# An antibody Fv against a COQ10 START domain protein

The target was a coenzyme Q-binding protein COQ10 START domain-containing protein from Nevskiaceae, possibly one domain of it: MRKLDRSALMPFSAAELYALVADVASYPQFLPGCTSADVEQDEQREGERWVQGRVSFKVKGLSDSFATENRMLDGQRIEMRLLEGPFRSLSGVWVFTPLAEQACKVSLSMSVDFASRLVEATLAPWIDRAVGGVIDAFRLRAEQCYKR

The starting Fv had these heavy and light chains: VH: EVQLQESGPSLVKPSQTLSLTCSVTGDSISSHFWSWIRKFPGNKLEYMGYISDSGSTLYHPSLKSRISITRDTSKNQHYLQLSSVTTEDTATYYCANLLRNYWGEGTLVTVSA VL: DIVLTQSPATLSVTPGDSVSLSCRASQSINALIHWYQQKSHESPRLLIKYNKQLLSGIPSRFSGSGSGTDFTLSINSVETEDFGMYFCQQPYGDLYTFGGGTKLEIK

Co-folded model of the target and the binder:
Amino acid sequence: MRKLDRSALMPFSAAELYALVADVASYPQFLPGCTSADVEQDEQREGERWVQGRVSFKVKGLSDSFATENRMLDGQRIEMRLLEGPFRSLSGVWVFTPLAEQACKVSLSMSVDFASRLVEATLAPWIDRAVGGVIDAFRLRAEQCYKR
Amino acid sequence: EVQLQESGPSLVKPSQTLSLTCSVTGDSISSHFWSWIRKFPGNKLEYMGYISDSGSTLYHPSLKSRISITRDTSKNQHYLQLSSVTTEDTATYYCANLLRNYWGEGTLVTVSA
Amino acid sequence: DIVLTQSPATLSVTPGDSVSLSCRASQSINALIHWYQQKSHESPRLLIKYNKQLLSGIPSRFSGSGSGTDFTLSINSVETEDFGMYFCQQPYGDLYTFGGGTKLEIK
């Protein structure tokens, strides 16, 4: 089980940062190793919004994908859990904590357990680099997308 | 293109050691896990074990006392040895990279007096 | 060891029939099941990975379903090229295991 906790203070609103993270289809433009990303379902269930996203990747000649089911609390948090992919388990939570109208603490907590040692040996170095830098990638993306 | 080819004797006598070579072209064996699988005459598949990118191995518990998987990275080959064979070891033997979905053509080894 | 039990052992059908092949795991493996086809004198051919992900070039008449311990491979309208052996395989544990296989044969 790998556990990853990252946070950063950013000079953007919670709504702006939430919108970037929620825009799964844009991920290939700036996340390393991501070859495509799509929303496969976006539905209301019992007053809550649920989004199924798929991320495809290529690492060390392995081309593969995983899908998550995400509970979307607009402007506040995104709760992710694994639907399918090369993991025994994957869960995570994005939290967007407003500090001011143009300041937000962005937090990501993730837990990952790989399907096998074969998968872990292939993906763990990539996961460590990608997840370790993901908040910085979104910060740079926010600077590109939102004039400051 | 990655290709895998098994080679070795097609007939082995009981109590001897079965030795097979997997030759890999189109990729380096030092970067991946490489597996051996066998198919018995009744169409049952058995995962025998692997050798990792670091050279460490994992073996099926029922074979652990008799099996050895090794490699020679300079020849881009990995090897299966199975000692003390019996007629129950008669099977078609495959080498594979299961994660990347590459399989050899398989080689039939018959264990017979 | 994670034991995979396939049933039935043999399934005799006419081309055009739709069939379901069962694979049961001895413990929960979530959706970590692969399905292989093997025809006579050929190497195993991966059809579906992670229960539902159809590999490129595999006809859409093949599909996977189930989760946890119970998995099904479905073939809608069997074609003559589909006859052969079918195996489930789990990549959940470090020691991979295969099911005992189902032989799909012409009636």
């Amino acid at each position: 089980m790998r556990k990853l906790d990252r946070s950063a203070l950013m000079p953007f609103s919670a709504a702006e940062l939430y919108a970037l993270v929620a825009d799964v289809a844009s991920y290939p433009q700036f996340l390393p190793g991501c070859t495509s990303a799509d929303v496969e379902q976006d539905e209301q269930r019992e007053g809550e919004r649920w989004v199924q996203g798929r991320v495809s990747f290529k690492v060390k000649g392995l081309s593969d994908s995983f899908a998550t089911e995400n509970r979307m609390l607009d402007g506040q948090r995104i709760e992710m859990r694994l639907l399918e992919g090369p993991f025994r388990s994957l869960s995570g939570v994005w939290v967007f904590t407003p500090l001011a109208e143009q300041a937000c603490k962005v937090s990501l907590s993730m837990s990952v357990d790989f399907a096998s040692r074969l998968v872990e040996a292939t993906l763990a170095p990539w996961i460590d680099r990608a997840v370790g830098g993901v908040i910085d990638a979104f910060r740079l993306r926010a600077e590109q997308c939102y004039k400051r | 293109e990655v290709q895998l080819q098994e080679s070795g004797p097609s007939l082995v006598k009981p109590s001897q050691t079965l030795s097979l070579t997997c030759s890999v072209t189109g990729d380096s064996i030092s970067s991946h896990f490489w597996s051996w699988i066998r198919k018995f005459p009744g169409n049952k598949l058995e995962y025998m074990g692997y050798i990792s990118d670091s050279g460490s191995t994992l073996y099926h518990p029922s074979l652990k006392s008799r099996i050895s998987i090794t490699r020679d990275t300079s020849k881009n080959q990995h090897y299966l040895q199975l000692s003390s064979v019996t007629t129950e070891d008669t099977a078609t033997y495959y080498c594979a990279n299961l994660l990347r979905n590459y399989w050899g053509e398989g080689t039939l080894v018959t264990v017979s007096a | 060891d994670i034991v995979l039990t396939q049933s039935p052992a043999t399934l005799s059908v006419t081309p055009g029939d739709s069939v379901s092949l069962s694979c049961r795991a001895s413990q929960s493996i979530n959706a970590l099941i692969h399905w292989y086809q093997q025809k006579s004198h050929e190497s195993p051919r991966l059809l579906i990975k992670y229960n539902k992900q159809l590999l490129s070039g595999i006809p859409s008449r093949f599909s996977g379903s189930g989760s946890g311990t119970d998995f099904t491979l479905s073939i809608n309208s069997v074609e003559t090229e589909d006859f052969g052996m079918y195996f489930c395989q789990q990549p959940y544990g470090d020691l991979y295991t295969f099911g005992g296989g189902t032989k799909l044969e012409i009636k």

Residues are numbered sequentially along each chain, without an antibody numbering scheme. Every structure and outcome here came from a computer prediction of the complex, and none was measured.

On the target, a helix presented R117, L118 and A121 just after loop residues A115 and S116, while a neighbouring strand-and-loop surface presented D64, S65 and the stretch from E84 to R88. The heavy chain gathered around target L118, and the light chain spanned both surfaces. Each variant made one change to the incumbent, the best design up to that point.

## The helix and the light-chain loops beside it

Heavy-chain Y50->Q replaced a CDR-H2 tyrosine that lay against target L118. The variant came out behind in the prediction. Glutamine still reached L118, but a polar amide probably covers a leucine less well than an aromatic ring does.

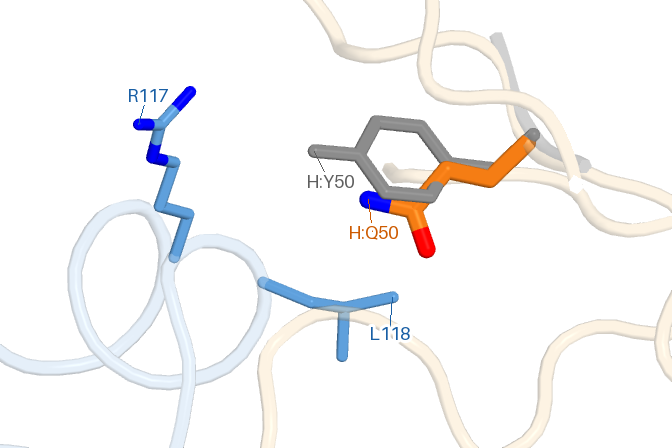
Heavy-chain Y50->Q near target R117 and L118, with the old side chain gray, the new one orange and target residues blue. Dashes in these pictures mark polar contacts in a single prediction; the text counts only contacts that most of the models share.

In CDR-L3, light-chain P91->L changed a proline that only grazed target A115 and S116. The prediction put it about level with the incumbent, which stayed. Leucine just brushed A115, and heavy-chain L99 picked up target V119, neither to any evident benefit.

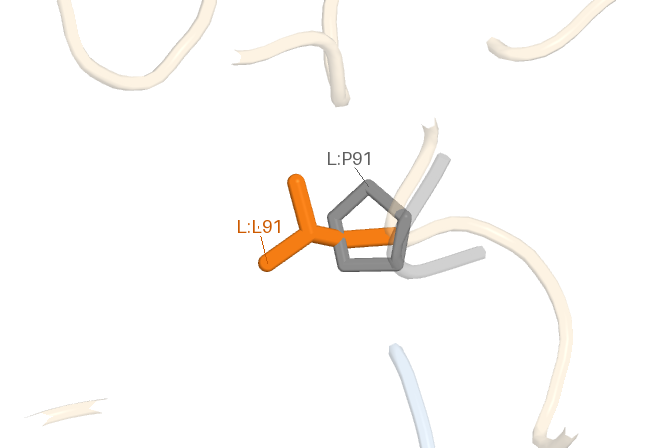
Light-chain P91->L, with no target residue near enough to draw.

Light-chain Q53->E put an acid in place of a CDR-L2 glutamine that hydrogen-bonded to target S65 and E84. It fell far behind, and the complex could no longer be modelled with confidence. Repulsion is a plausible cause, since glutamate keeps the shape of glutamine but brings negative charge toward target E84 and D64.

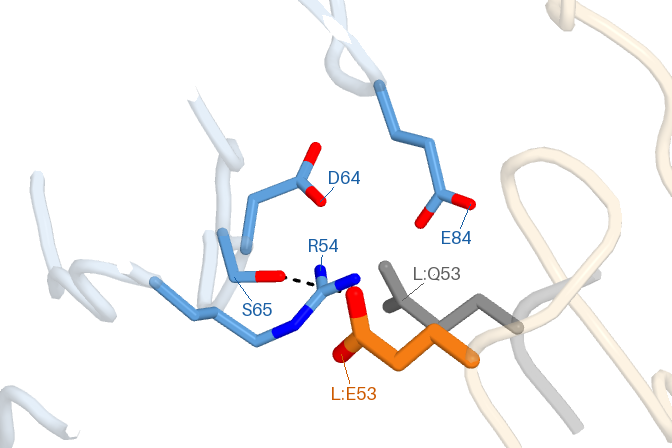
Light-chain Q53->E with target R54, D64, S65 and E84.

Heavy-chain S56->E altered a CDR-H2 serine with no lasting target contact. The result was roughly a tie, and the change was not kept. Glutamate formed a salt bridge with target R117, and heavy-chain L99 gained target V119. An exposed ion pair often does little more than repay the cost of displacing water, which may have applied here.

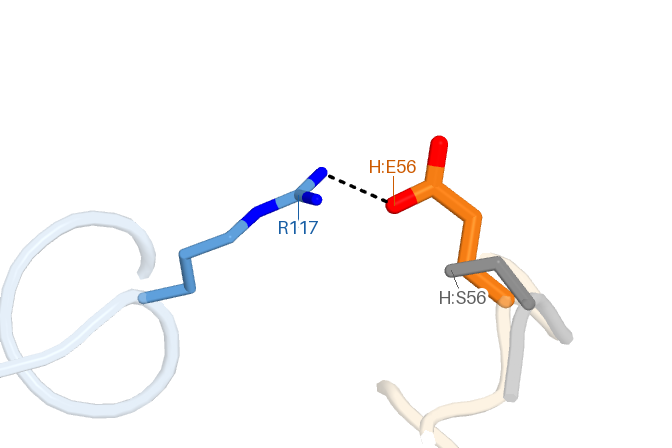
Heavy-chain S56->E beside target R117.

Heavy-chain Y50->R exchanged the ring on target L118 for a long, positively charged side chain. This variant finished far behind in the prediction. No reliable binding arrangement emerged, so any reason is tentative, but a cation would suit neither the nonpolar L118 nor the nearby target R117.

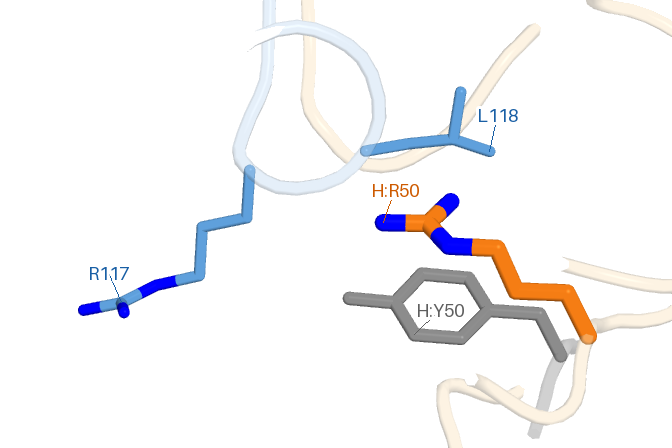
Heavy-chain Y50->R with target R117 and L118.

## The light-chain loops along the target's 83–88 stretch and A115–S116

Light-chain N51->A shortened a CDR-L2 asparagine that made no consistent contact with the target. It came out ahead and became the incumbent. Alanine made no such contact either, so the interface offers no direct explanation. An effect on the loop carrying light-chain Y50 and Q53 is one possibility.

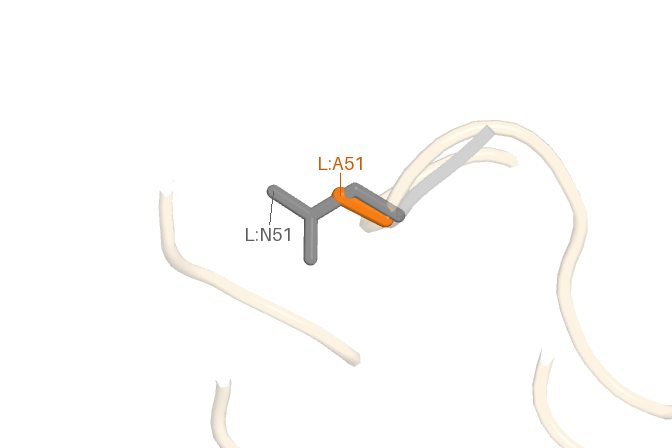
Light-chain N51->A, with no target residue close enough to appear.

In CDR-L1, light-chain A31->K lengthened a residue that just brushed target L83. The prediction placed this variant ahead, and it was carried forward along with A51. Lysine also touched L83 only lightly in this model. Its positive charge may have suited the area around target E84, although no salt bridge appeared.

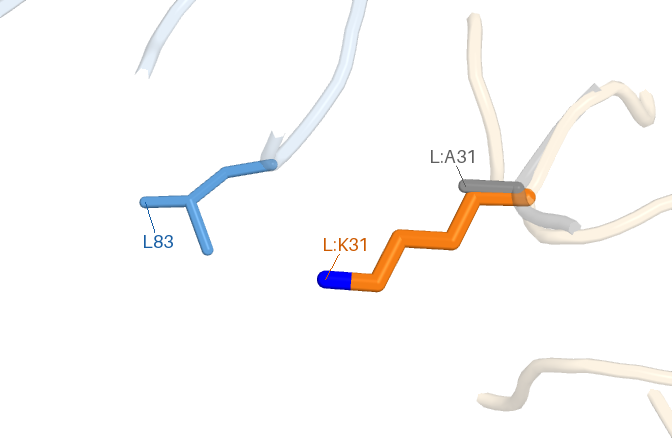
Light-chain A31->K next to target L83.

Light-chain G93->D added a side chain to a CDR-L3 glycine in glancing contact with target R88, A115 and S116. It came out about even and was set aside. Aspartate formed a salt bridge with R88, and light-chain D94 settled against S116. Meanwhile, heavy-chain Y50 lost L118, light-chain L32 lost A115, and light-chain Y96 lost its hydrogen bond to S116. The gains and losses seem to have cancelled.

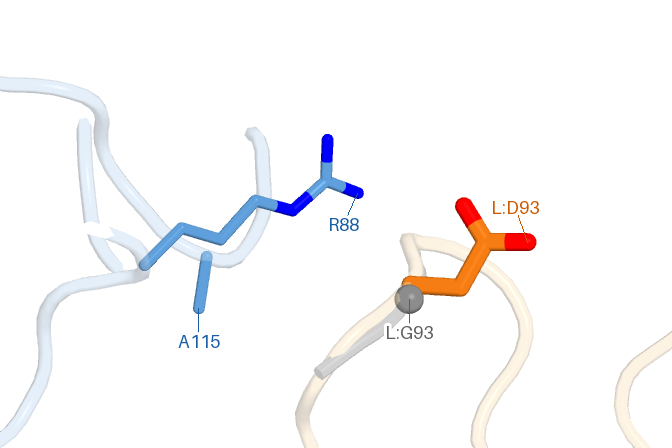
Light-chain G93->D with target R88 and A115.

Light-chain L32->M swapped one hydrophobic residue for another where CDR-L1 rested on target R88 and A115. The variant landed far behind. Methionine kept A115 but met P86 in place of R88, and two hydrogen bonds disappeared: light-chain Q53 to target E84, and light-chain Y96 to target S116. Because these lay on both sides of the site, the branched leucine probably helped seat the whole light chain.

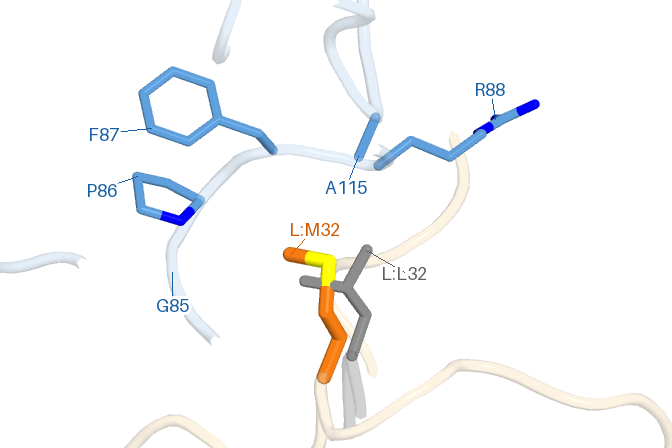
Light-chain L32->M among target G85, P86, F87, R88 and A115.

Light-chain Y96->P removed a CDR-L3 tyrosine that hydrogen-bonded to target S116 and pressed against both S116 and L118. In the prediction it trailed the incumbent by a wide margin. Proline had no stable target contact, and light-chain L32 lost A115. The missing ring and hydroxyl could account for this, though proline may also have distorted the loop.

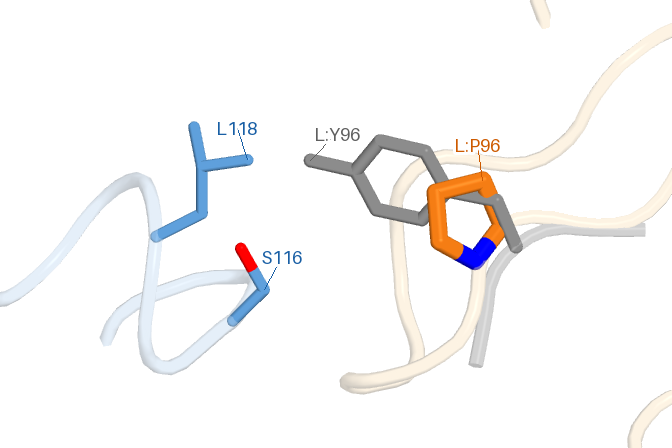
Light-chain Y96->P with target S116 and L118.

## The strand surface around target E84

Light-chain Q53->R put a cation in place of the glutamine that bonded to target S65 and E84. This variant came out ahead, and R53 joined A51 and K31 in the incumbent. Arginine lay against E84, as light-chain Y50 now did too, although it also approached the like-charged target R54. Taken with the glutamate variant, this suggests that the acidic target E84 and D64 mattered more here than R54, even without a salt bridge from the new arginine.

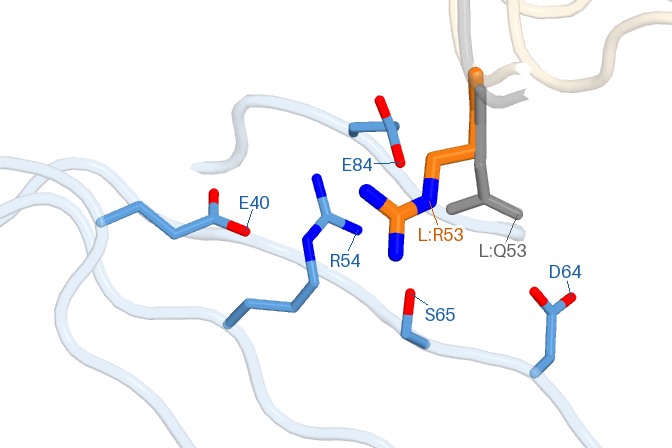
Light-chain Q53->R with target E40, R54, D64, S65 and E84.

## CDR-H1 and CDR-L3

Heavy-chain F33->Y added a hydroxyl to the CDR-H1 ring that covered target L118 and A121. The prediction scarcely separated the two designs, so phenylalanine stayed. Tyrosine held both contacts and formed no new hydrogen bond, suggesting that the ring did the work.

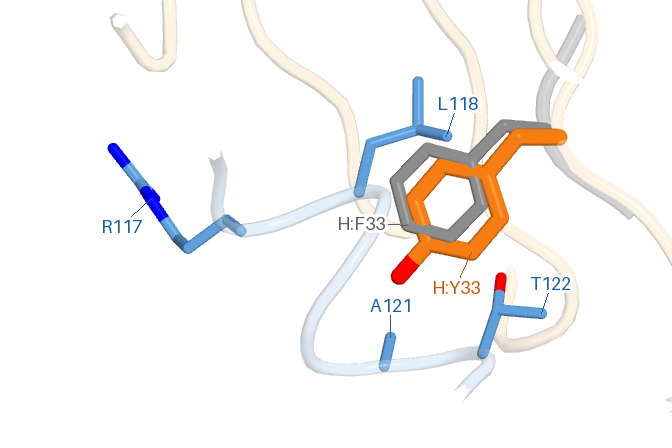
Heavy-chain F33->Y against target R117, L118, A121 and T122.

Light-chain Y92->R replaced a tyrosine that lay along target R88 and hydrogen-bonded to it through its own backbone. It came out behind. Arginine still touched R88, but now two positive charges sat close together. Light-chain N30 lost its hydrogen bond to the R88 backbone, while light-chain G93 gained a backbone-to-backbone bond with target A115. Repulsion and the lost bonds probably outweighed that gain.

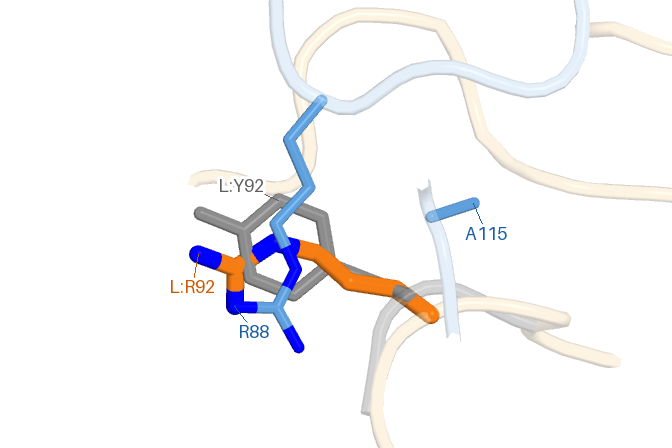
Light-chain Y92->R with target R88 and A115.

Heavy-chain F33->V put a small branched side chain where the ring had spanned target L118 and A121. The prediction left it behind the incumbent. Valine kept L118 but no longer reached A121. Since tyrosine had been tolerated, this position seemed to need reach as well as hydrophobicity.

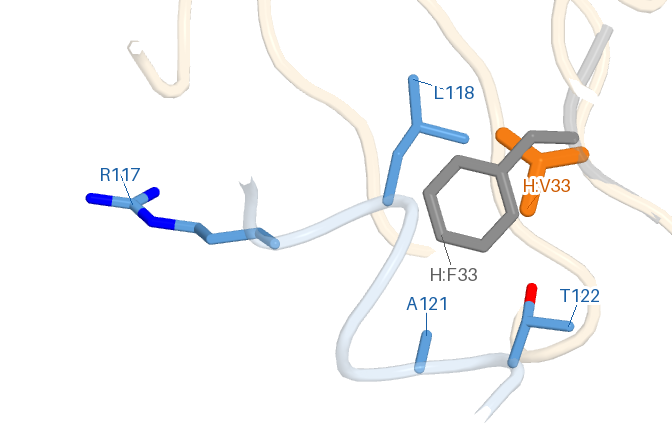
Heavy-chain F33->V with target R117, L118, A121 and T122.

Heavy-chain S31->E introduced an acid at a CDR-H1 serine that had no regular partner on the target. It ran about level and was not adopted. Glutamate made only fleeting contact with target K60, and heavy-chain L99 lost target L118. The new charge was probably too peripheral to matter much.

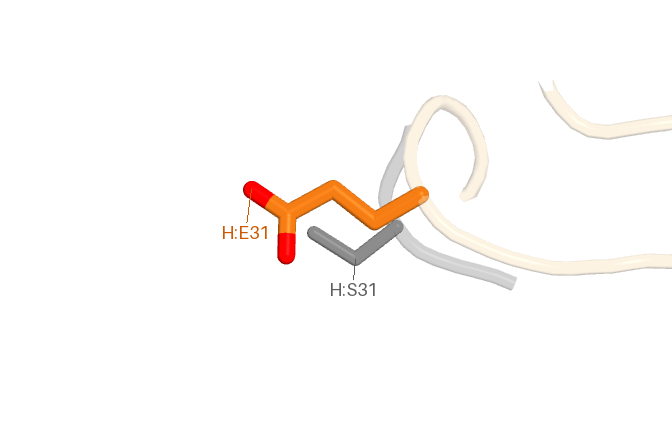
Heavy-chain S31->E, with no target residue within drawing range.

## CDR-H2 and CDR-H3

Heavy-chain Y50->K substituted lysine for the tyrosine resting on target L118. The variant came out far behind in the prediction. Lysine still touched L118, but heavy-chain R100 lost its contact with target L62. All three replacements for this tyrosine had trailed, the two cations most, which suggests a preference for the ring and an added penalty for positive charge near target R117.

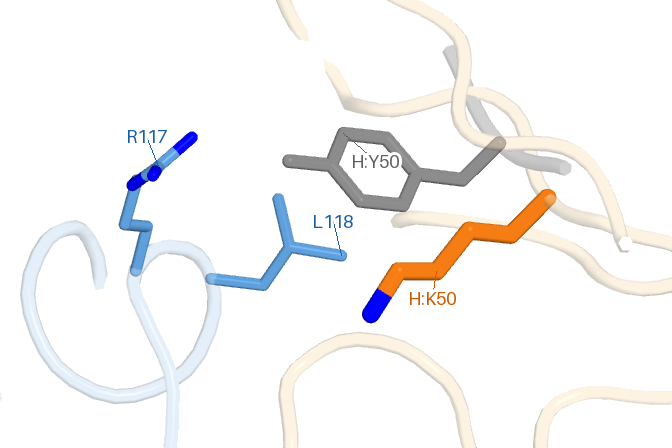
Heavy-chain Y50->K beside target R117 and L118.

Heavy-chain R100->L changed a CDR-H3 arginine that hydrogen-bonded to the backbone of target G61 and lay against G61 and L62. Neither design came out clearly ahead, and the incumbent remained. Leucine kept only L62, while heavy-chain L99 traded target L118 for T122. The bond to G61 therefore seemed dispensable, at least with L62 still covered.

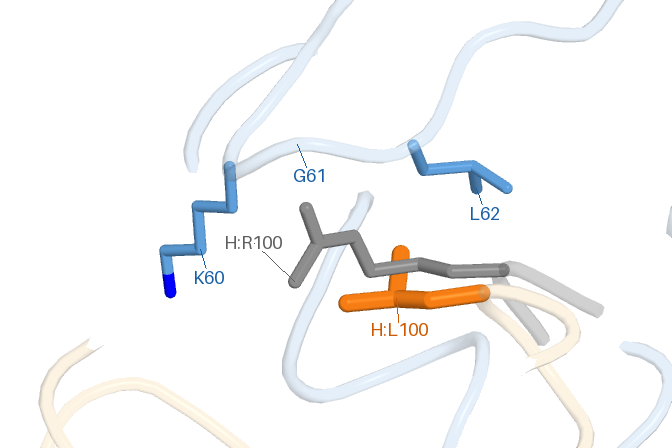
Heavy-chain R100->L with target K60, G61 and L62.

## The whole interface

The best design carried light-chain N51->A, A31->K and Q53->R, with the heavy chain unchanged: VH: EVQLQESGPSLVKPSQTLSLTCSVTGDSISSHFWSWIRKFPGNKLEYMGYISDSGSTLYHPSLKSRISITRDTSKNQHYLQLSSVTTEDTATYYCANLLRNYWGEGTLVTVSA VL: DIVLTQSPATLSVTPGDSVSLSCRASQSINKLIHWYQQKSHESPRLLIKYAKRLLSGIPSRFSGSGSGTDFTLSINSVETEDFGMYFCQQPYGDLYTFGGGTKLEIK

It came out far ahead of the starting design in the prediction, with a confidently modelled interface. In that model, light-chain K31 hydrogen-bonded to the backbone of target L83, a bond not seen when the lysine was introduced.

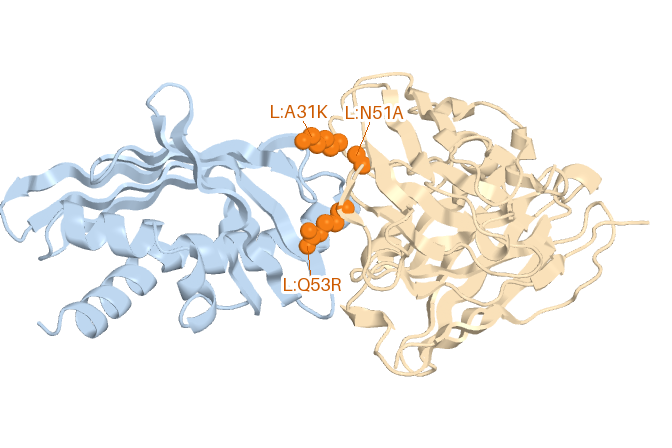
The final complex, with the target pale blue, the binder pale orange and the side chains that differ from the start as orange spheres.

## What this target wants from a binder

The predictions favored a nonpolar, largely aromatic cover for target L118, supplied by heavy-chain F33, Y50 and L99 and light-chain Y96. Heavy-chain position 33 accepted either phenylalanine or tyrosine, both long enough to reach target A121. Light-chain Y96 also offered a hydrogen bond to target S116.

Around target R88, they favored light-chain leucine at 32 and tyrosine at 92. Near target L83, E84 and D64, they favored lysine at light-chain 31 and arginine at 53, with alanine at 51 helping for unclear reasons. Light-chain N30, K49, Y50 and D94 supplied polar contacts to the target but were never varied, so their importance is untested.

The predictions argued against glutamate at light-chain 53, positive charge at heavy-chain 50 or light-chain 92, loss of the ring at heavy-chain 33 or 50 or light-chain 96, and even methionine at light-chain 32. New salt bridges to target R117 and R88 brought no clear gain. What they favored overall was a preserved hydrophobic core, with positive charge placed toward the target's acidic patch.